Redesigning a minibinder for an HTH LytTR-type domain

The target is an HTH LytTR-type domain-containing protein from Mycoplasmatota.

Target sequence: MIEYLTNHREGTIIYQTDGFYISKYSLLYTIEHLCMEYLFTYSGYRKAVKHVFNFTHLVPIYLDEDLQFIAVKRVRDYDNIFINIKSIDHIEQQKDMLQITFTSGRKLYIKMSLYRYNKLIENLSIIRNTKVKHFH

Starting binder sequence: SKEEFIAAIKELIKGFNKEQLDQVIDFIEELPQSVFTQEQKEEIMDFADDLIIDLMLAEEFAENANQ

A model of the two together, with the target as the first chain:
Amino acid sequence: MIEYLTNHREGTIIYQTDGFYISKYSLLYTIEHLCMEYLFTYSGYRKAVKHVFNFTHLVPIYLDEDLQFIAVKRVRDYDNIFINIKSIDHIEQQKDMLQITFTSGRKLYIKMSLYRYNKLIENLSIIRNTKVKHFH
Amino acid sequence: SKEEFIAAIKELIKGFNKEQLDQVIDFIEELPQSVFTQEQKEEIMDFADDLIIDLMLAEEFAENANQ
Repeated sequence: MIEYLTNHREGTIIYQTDGFYISKYSLLYTIEHLCMEYLFTYSGYRKAVKHVFNFTHLVPIYLDEDLQFIAVKRVRDYDNIFINIKSIDHIEQQKDMLQITFTSGRKLYIKMSLYRYNKLIENLSIIRNTKVKHFH
Repeated sequence: SKEEFIAAIKELIKGFNKEQLDQVIDFIEELPQSVFTQEQKEEIMDFADDLIIDLMLAEEFAENANQ
């Protein structure tokens, strides 16, 4: 199960339950290809979601029940991270940081408020519920 | 109206490259609230971010098509 993805100087690191994989493609390009495996483009998806729900910020990505991503920073930022929330075991707030513990036991520290995190999760739930309702 | 002005800005920057779009975002962010509200600033900056994302993807697709 994918846990999170980060930019690497020559591509992307894809962290998984039992290890990691390094792709030669950028983080953004990797996300686009993941979306295309589900028959949509990230660009088209962002436009549709923003239009339907009036989101003015980062749009969470719903791919399937096991692959649901949030971005930590702006997608264009090199130090952005995409996190699969379905691989998260628990989260702890530590001052101005969140410590995310994945079901594998891997830990990730991000500079994000719990309020901002919960807002992203709420937006992702709205997207999921709308997709499920329309596609049965 | 400010709505028409914002729409004109969005049309204008569609032709910008990534570096110019980054400069637009920085410029809009620093404007006083009397010029644009925070909501209006975010509309322009979010649109510019989308353009940058599209340009980054287009460049990488073009690079990979040459392989």

All structures and binding outcomes here are computed predictions, not measurements.

1. The first variant makes I52K and F61Q in the binder's third helix, where I52 rests against target R76 and F61 against target Y29 and E32. Compared with the start, it is predicted to be a far weaker binder. No reliable bound arrangement emerges. Placing lysine beside arginine while giving up hydrophobic surface may be responsible.

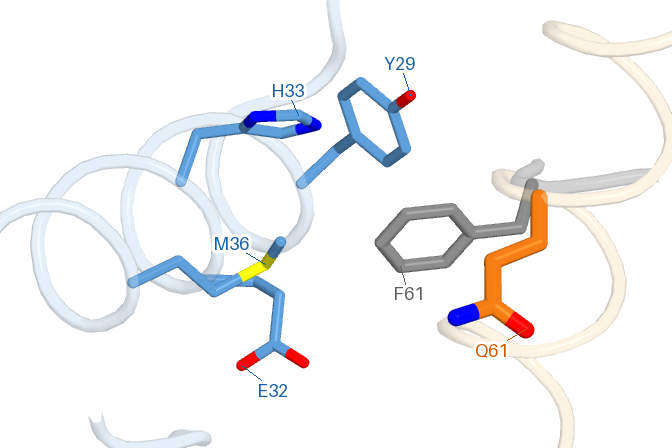
F61Q overlaid on the earlier pose, with the old side chain gray, the new one orange, and target Y29, E32, H33 and M36 blue. Only one of the repeated predictions is pictured each time, with dashes for its possible hydrogen bonds; the discussion ignores those that don't recur across predictions.

2. D54Q and M56Y change an aspartate that hydrogen-bonds to target S43 and a methionine that lies against target L28 and R76. Predicted binding strength shrinks. Q54 only grazes target S43, Y56 only grazes target L28, and binder D50 loses its salt bridge to target K50. The replacements seem to fit more loosely.

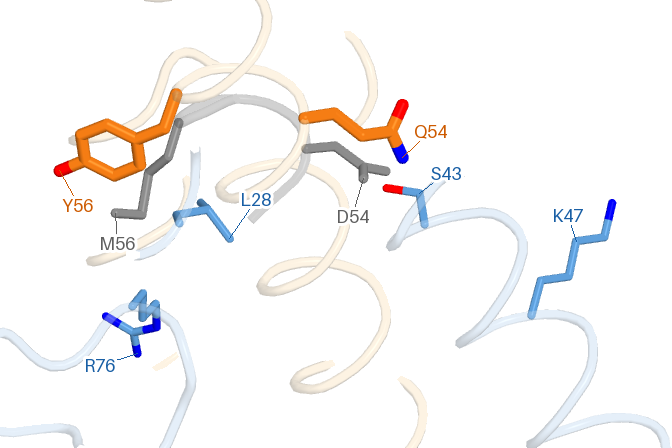
M56Y and D54Q with target L28, S43, K47 and R76.

3. I53V and L57A shorten hydrophobic side chains that meet at target L28, with I53 also touching target V75 and L57 target E32. The pair appears to compromise predicted binding severely. The binder finds no convincing placement, plausibly because the smaller residues leave this greasy patch poorly covered.

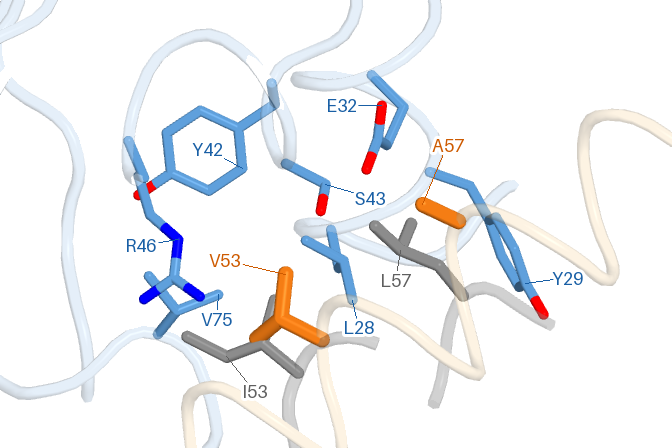
I53V and L57A with target L28, Y29, E32, R46 and V75.

4. D46Y, E60F and N64V replace polar residues along the third helix. D46 pairs with target K50, E60 hydrogen-bonds to target S26, and N64 to target Y29. Modelled target engagement is reduced. Y46 now leans on target T56 and H57, and F60 and V64 on target Y29, but this packing apparently cannot repay the lost polar bonds.

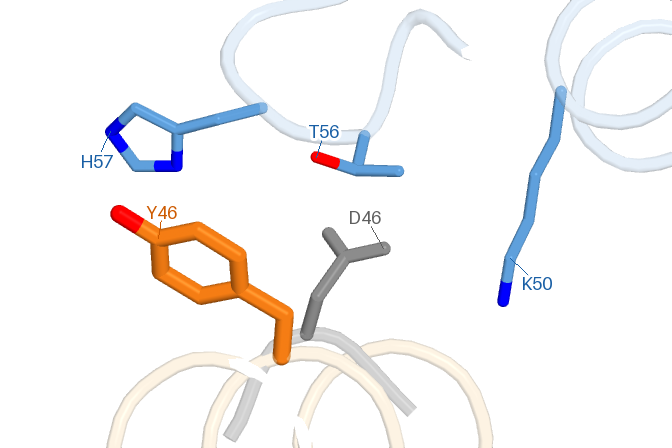
D46Y with target K50, T56 and H57.

5. D22H and D46E alter aspartates that form salt bridges with target R76 and K50, respectively. The predicted binding verdict is unfavorable. E46 keeps its bridge and adds a hydrogen bond to the backbone of target H57, while H22, in the second helix, merely touches the arginine. Losing that charge pair could matter, but so could crowding from the longer glutamate.

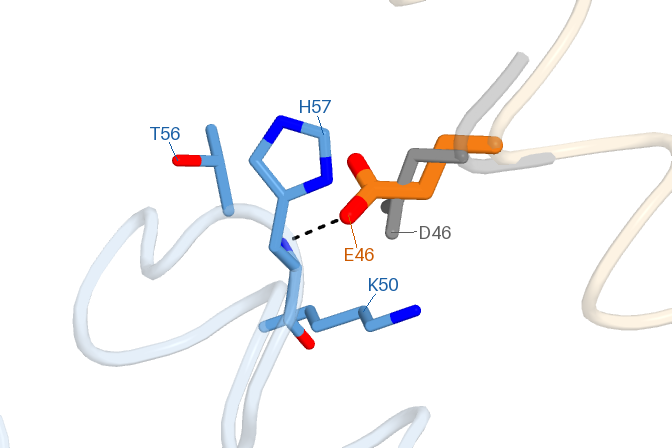
D46E with target K50, T56 and H57.

6. D49E lengthens an acid that pairs with target R76. Predicted affinity turns out higher, and this becomes the working design. E49 bridges to target R46, lies against target R74 and hydrogen-bonds to the target backbone at V75 and R76. Binder D26 now pairs with target R76, and binder D54 trades target S43 for K47. The extra methylene probably lets the carboxylate reach the loop backbone while keeping a positive partner.

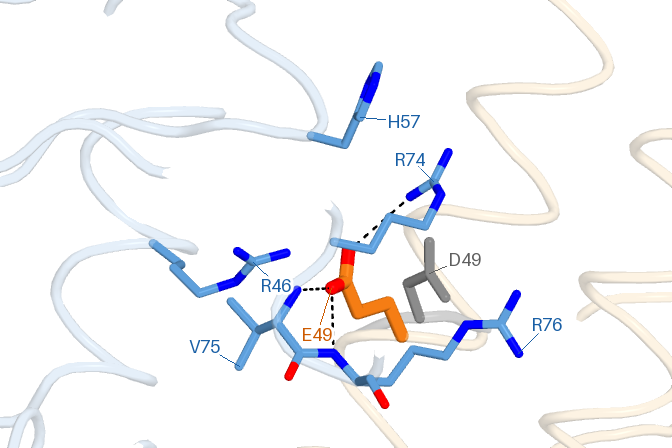
D49E with target R46, H57, R74, V75 and R76.

7. D46T and F61T replace an aspartate contacting target K50, T56 and H57 and a ring contacting target Y29, E32 and H33. Set against the working design, the variant is predicted to be an equivalent binder, and it is not kept. T46 still touches target K50 and T56, while T61 only brushes target Y29. A large ring at binder position 61 therefore looks dispensable.

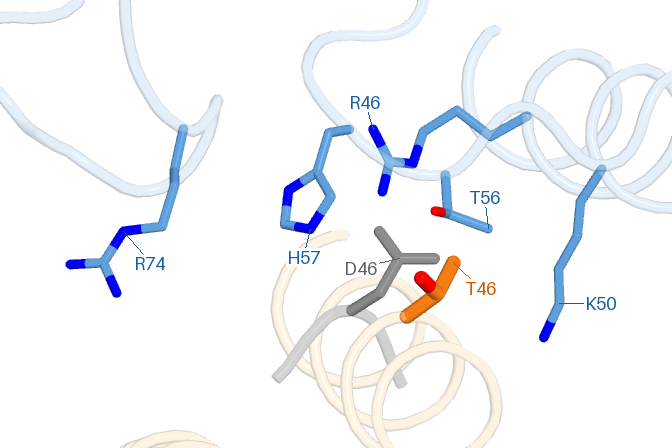
D46T with target R46, K50, T56, H57 and R74.

8. D22N removes the charge from a residue paired with target R76. Predicted binding strength persists, and the working design stays as it is. A backbone hydrogen bond to the arginine replaces the salt bridge. Binder D26 still pairs with that arginine, which may make the charge at position 22 redundant.

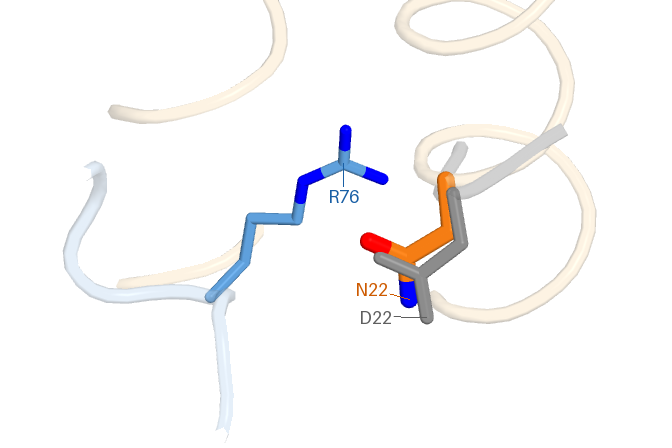
D22N with target R76.

9. D22N returns alongside E42Y. Binder D22 pairs with target R76, while binder E42 touches target H57 and pairs with target R74. The combination appears neutral for predicted binding and is set aside. N22 rests against target R76 and the new tyrosine against target H57, suggesting that neither lost salt bridge is essential.

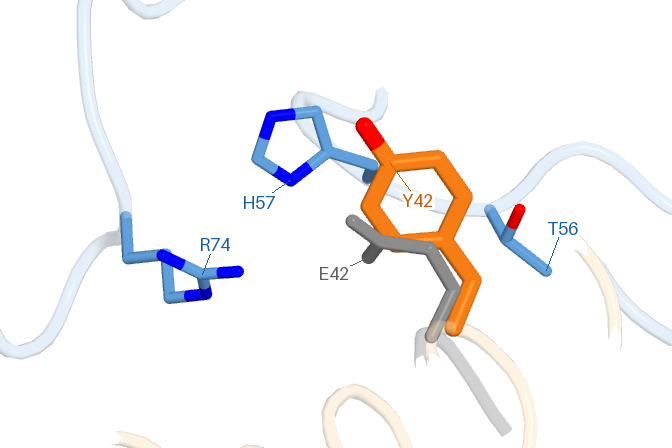
E42Y with target T56, H57 and R74.

10. I25M, at a second-helix position touching target R74 and R76, is combined with E42Y, at the glutamate beside target H57 and R74. Modelled engagement improves, and both mutations join the working design. M25 keeps the arginine contacts, binder Y42 covers target T56 and H57, and binder D46 gains a salt bridge to target R74. Since E42Y brought no gain in variant 9, a flexible methionine lying along the arginines may be the difference, though it is not tested alone.

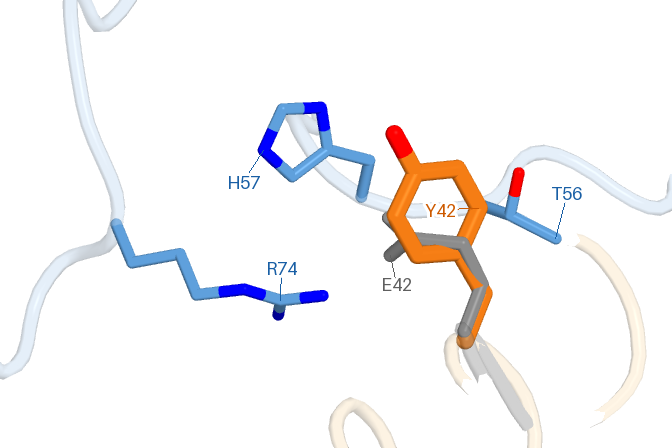
E42Y in variant 10, with target T56, H57 and R74.

11. Y42I and D50Q change the binder's ring over target T56 and H57 and its acid paired with target R46 and K50. The computed binding verdict is unfavorable. I42 makes only glancing contact, and Q50 swaps the salt bridges for hydrogen bonds to target S43 and R46. Both thinner packing and lost charge against this basic helix could contribute.

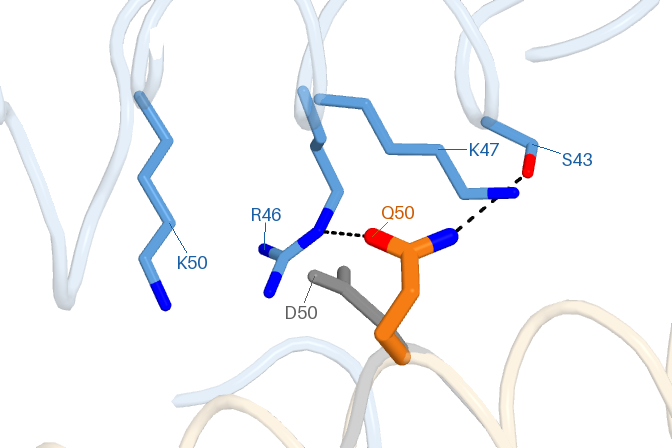
D50Q with target S43, R46, K47 and K50.

12. F61Y adds a hydroxyl to the ring beside target Y29, E32 and H33. Predicted affinity is essentially unchanged, so the phenylalanine stays. Y61 still sits against target Y29 and E32 and hydrogen-bonds to the latter. That bond may do little more than replace bonds to water.

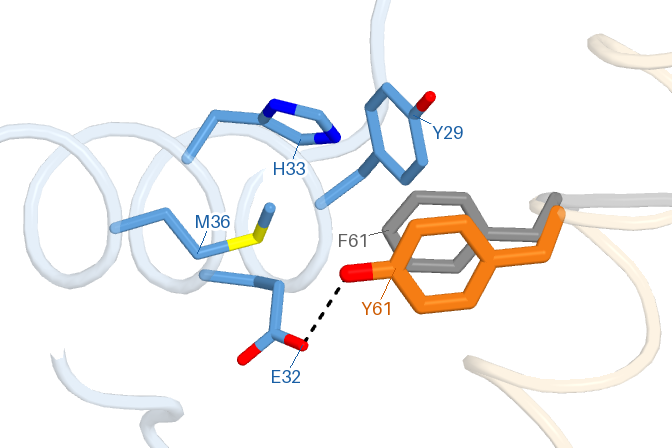
F61Y with target Y29, E32, H33 and M36.

13. E49L, I53V and N64Q come together. E49 grips target R46 and the R74 to R76 loop, I53 touches target L28, R46 and V75, and N64 meets target Y25 and Y29. The variant is predicted to be a much weaker binder than the working design. No dependable complex forms in the prediction. Leucine cannot reproduce the glutamate's polar bonds, and I53V also featured in variant 3, so either could be to blame.

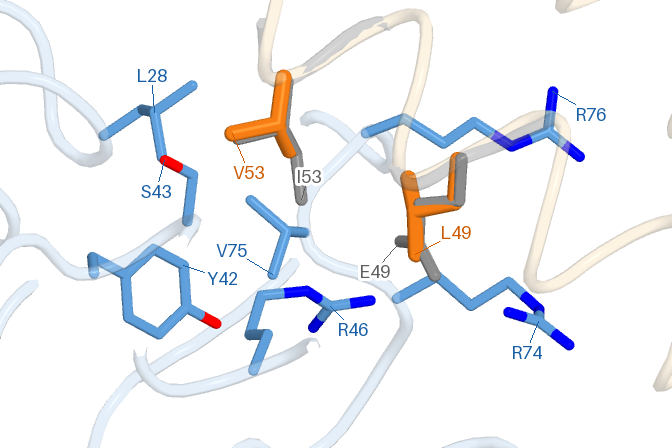
E49L and I53V overlaid on the earlier pose, with target L28, R46, R74, V75 and R76.

14. D22N, M56E and F61M change the binder's contacts with target R76, target L28, and the target's Y29, E32 and H33 patch, respectively. Predicted binding strength grows, and all three are carried forward. N22 hydrogen-bonds to target R76, E56 still touches target L28, and M61 just skims target Y29. Binder E29 gains a salt bridge to target R76 as binder I52 loses contact with it. This rearrangement may help, but the contacts do not single out a responsible mutation.

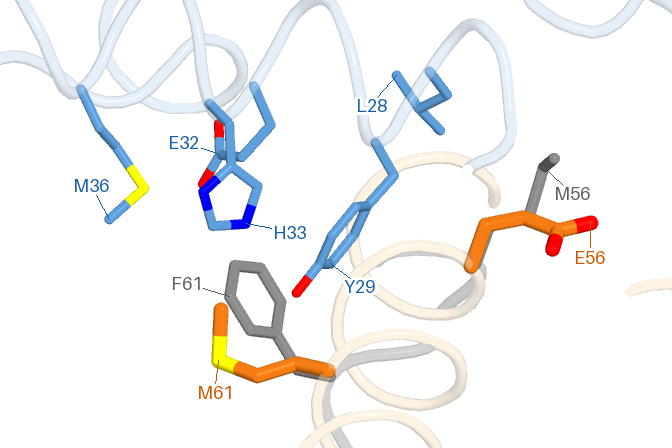
F61M and M56E with target L28, Y29, E32, H33 and M36.

15. D26G removes a second-helix side chain that pairs with target R76. It appears to compromise predicted binding badly. G26 makes no lasting contact, binder E29 also lets go of target R76, and binder M45 leaves target R74. The aspartate probably helps organize this region, although glycine may also loosen the helix.

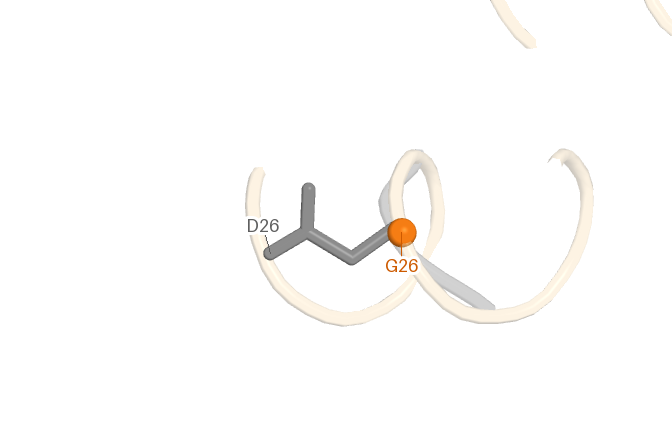
D26G with the old binder overlaid on the new pose and no target residue near enough to draw.

16. N22Q, Y42D and E49K alter the binder's hydrogen bond to target R76, its ring on target T56 and H57, and its acid between target R46 and R74. Modelled engagement is sharply reduced. There is no trustworthy bound structure to inspect. Lysine among arginines is a likely source of repulsion, consistent with variant 13 in suggesting that position 49 needs an acid, though the other mutations may contribute.

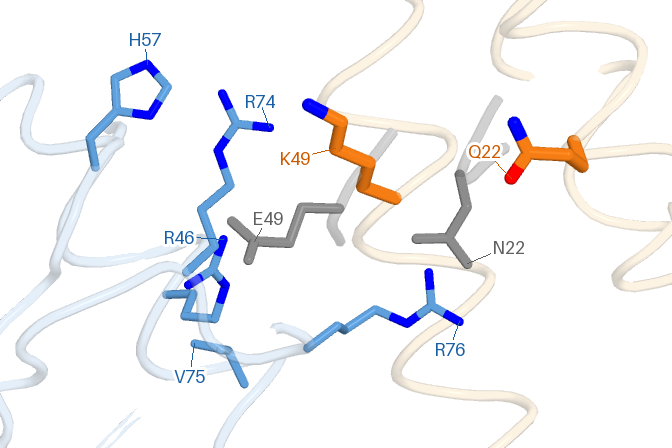
E49K and N22Q with target R46, H57, R74, V75 and R76.

17. M25L, M45E and N64R are next. Both methionines touch target R74, M25 also touches target R76, and N64 sits against target Y25 and Y29, hydrogen-bonding to the latter. The predicted binding verdict is strongly unfavorable. L25 retains only target R76, E45 has no stable partner, and R64 bonds to the backbone of target K24, close to that lysine's positive charge. Lost packing and charge repulsion are both plausible costs.

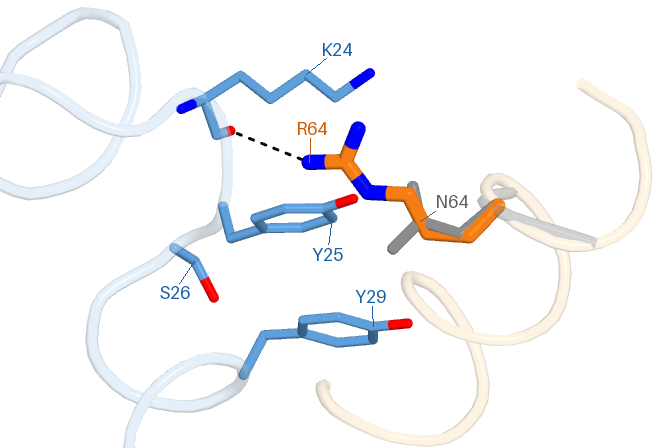
N64R with target K24, Y25, S26 and Y29.

18. M25I, M61H and N64H change the binder's packing against target R74 and R76, its light touch on target Y29, and its hydrogen bond to that tyrosine. Predicted affinity turns out far lower. H61 gains contacts, including a hydrogen bond to target E32, but I25 misses target R74 and H64 packs without hydrogen-bonding. Binder E29 also loses target R76, and binder E60 the backbone of target S26. These losses seem to outweigh the gains.

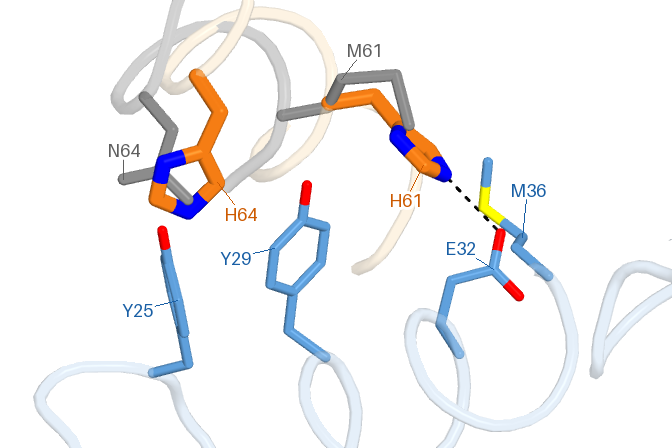
N64H and M61H with target Y25, Y29, E32 and M36.

The best design overall is variant 14, which carries D22N, I25M, E42Y, D49E, M56E and F61M. It is predicted to bind far better than the start, with a confidently modelled interface.

Final binder sequence: SKEEFIAAIKELIKGFNKEQLNQVMDFIEELPQSVFTQEQKYEIMDFAEDLIIDLELAEEMAENANQ

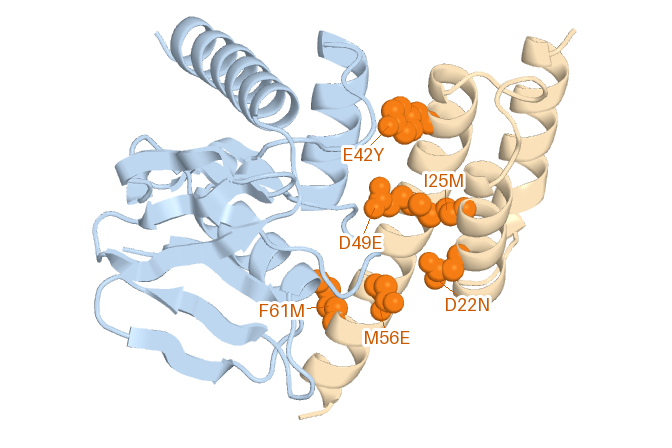
The final complex, with the target pale blue, the binder pale orange, and side chains that differ from the start as orange spheres.

The predictions favor a binder that meets this target's arginines and lysines with well-placed acids. The clearest evidence, from single mutations, supports glutamate at binder position 49, long enough to reach target R46 and the backbone of the R74 to R76 loop, and aspartate at position 26, facing target R76. Binder E29, D46, D50 and D54 extend that charged network.

Around it, the predictions favor close packing, though this evidence comes from combined mutations. Binder methionines at 25 and 45 lie along target R74, tyrosine at 42 covers target T56 and H57, and full-sized hydrophobic residues at 53 and 57 cover target L28. Farther along, binder E60 and N64 supply hydrogen bonds to target S26 and Y29. Binder position 61 accepts several side chains, and position 22 accepts asparagine once D26 engages the arginine.

The predictions argue against positive charges beside the target's basic residues, stripping the acid from binder positions 26 or 49, shrinking the central hydrophobic residues, and trading established polar bonds for bulk. An added hydrogen bond at the edge of the interface is not enough on its own to raise predicted affinity.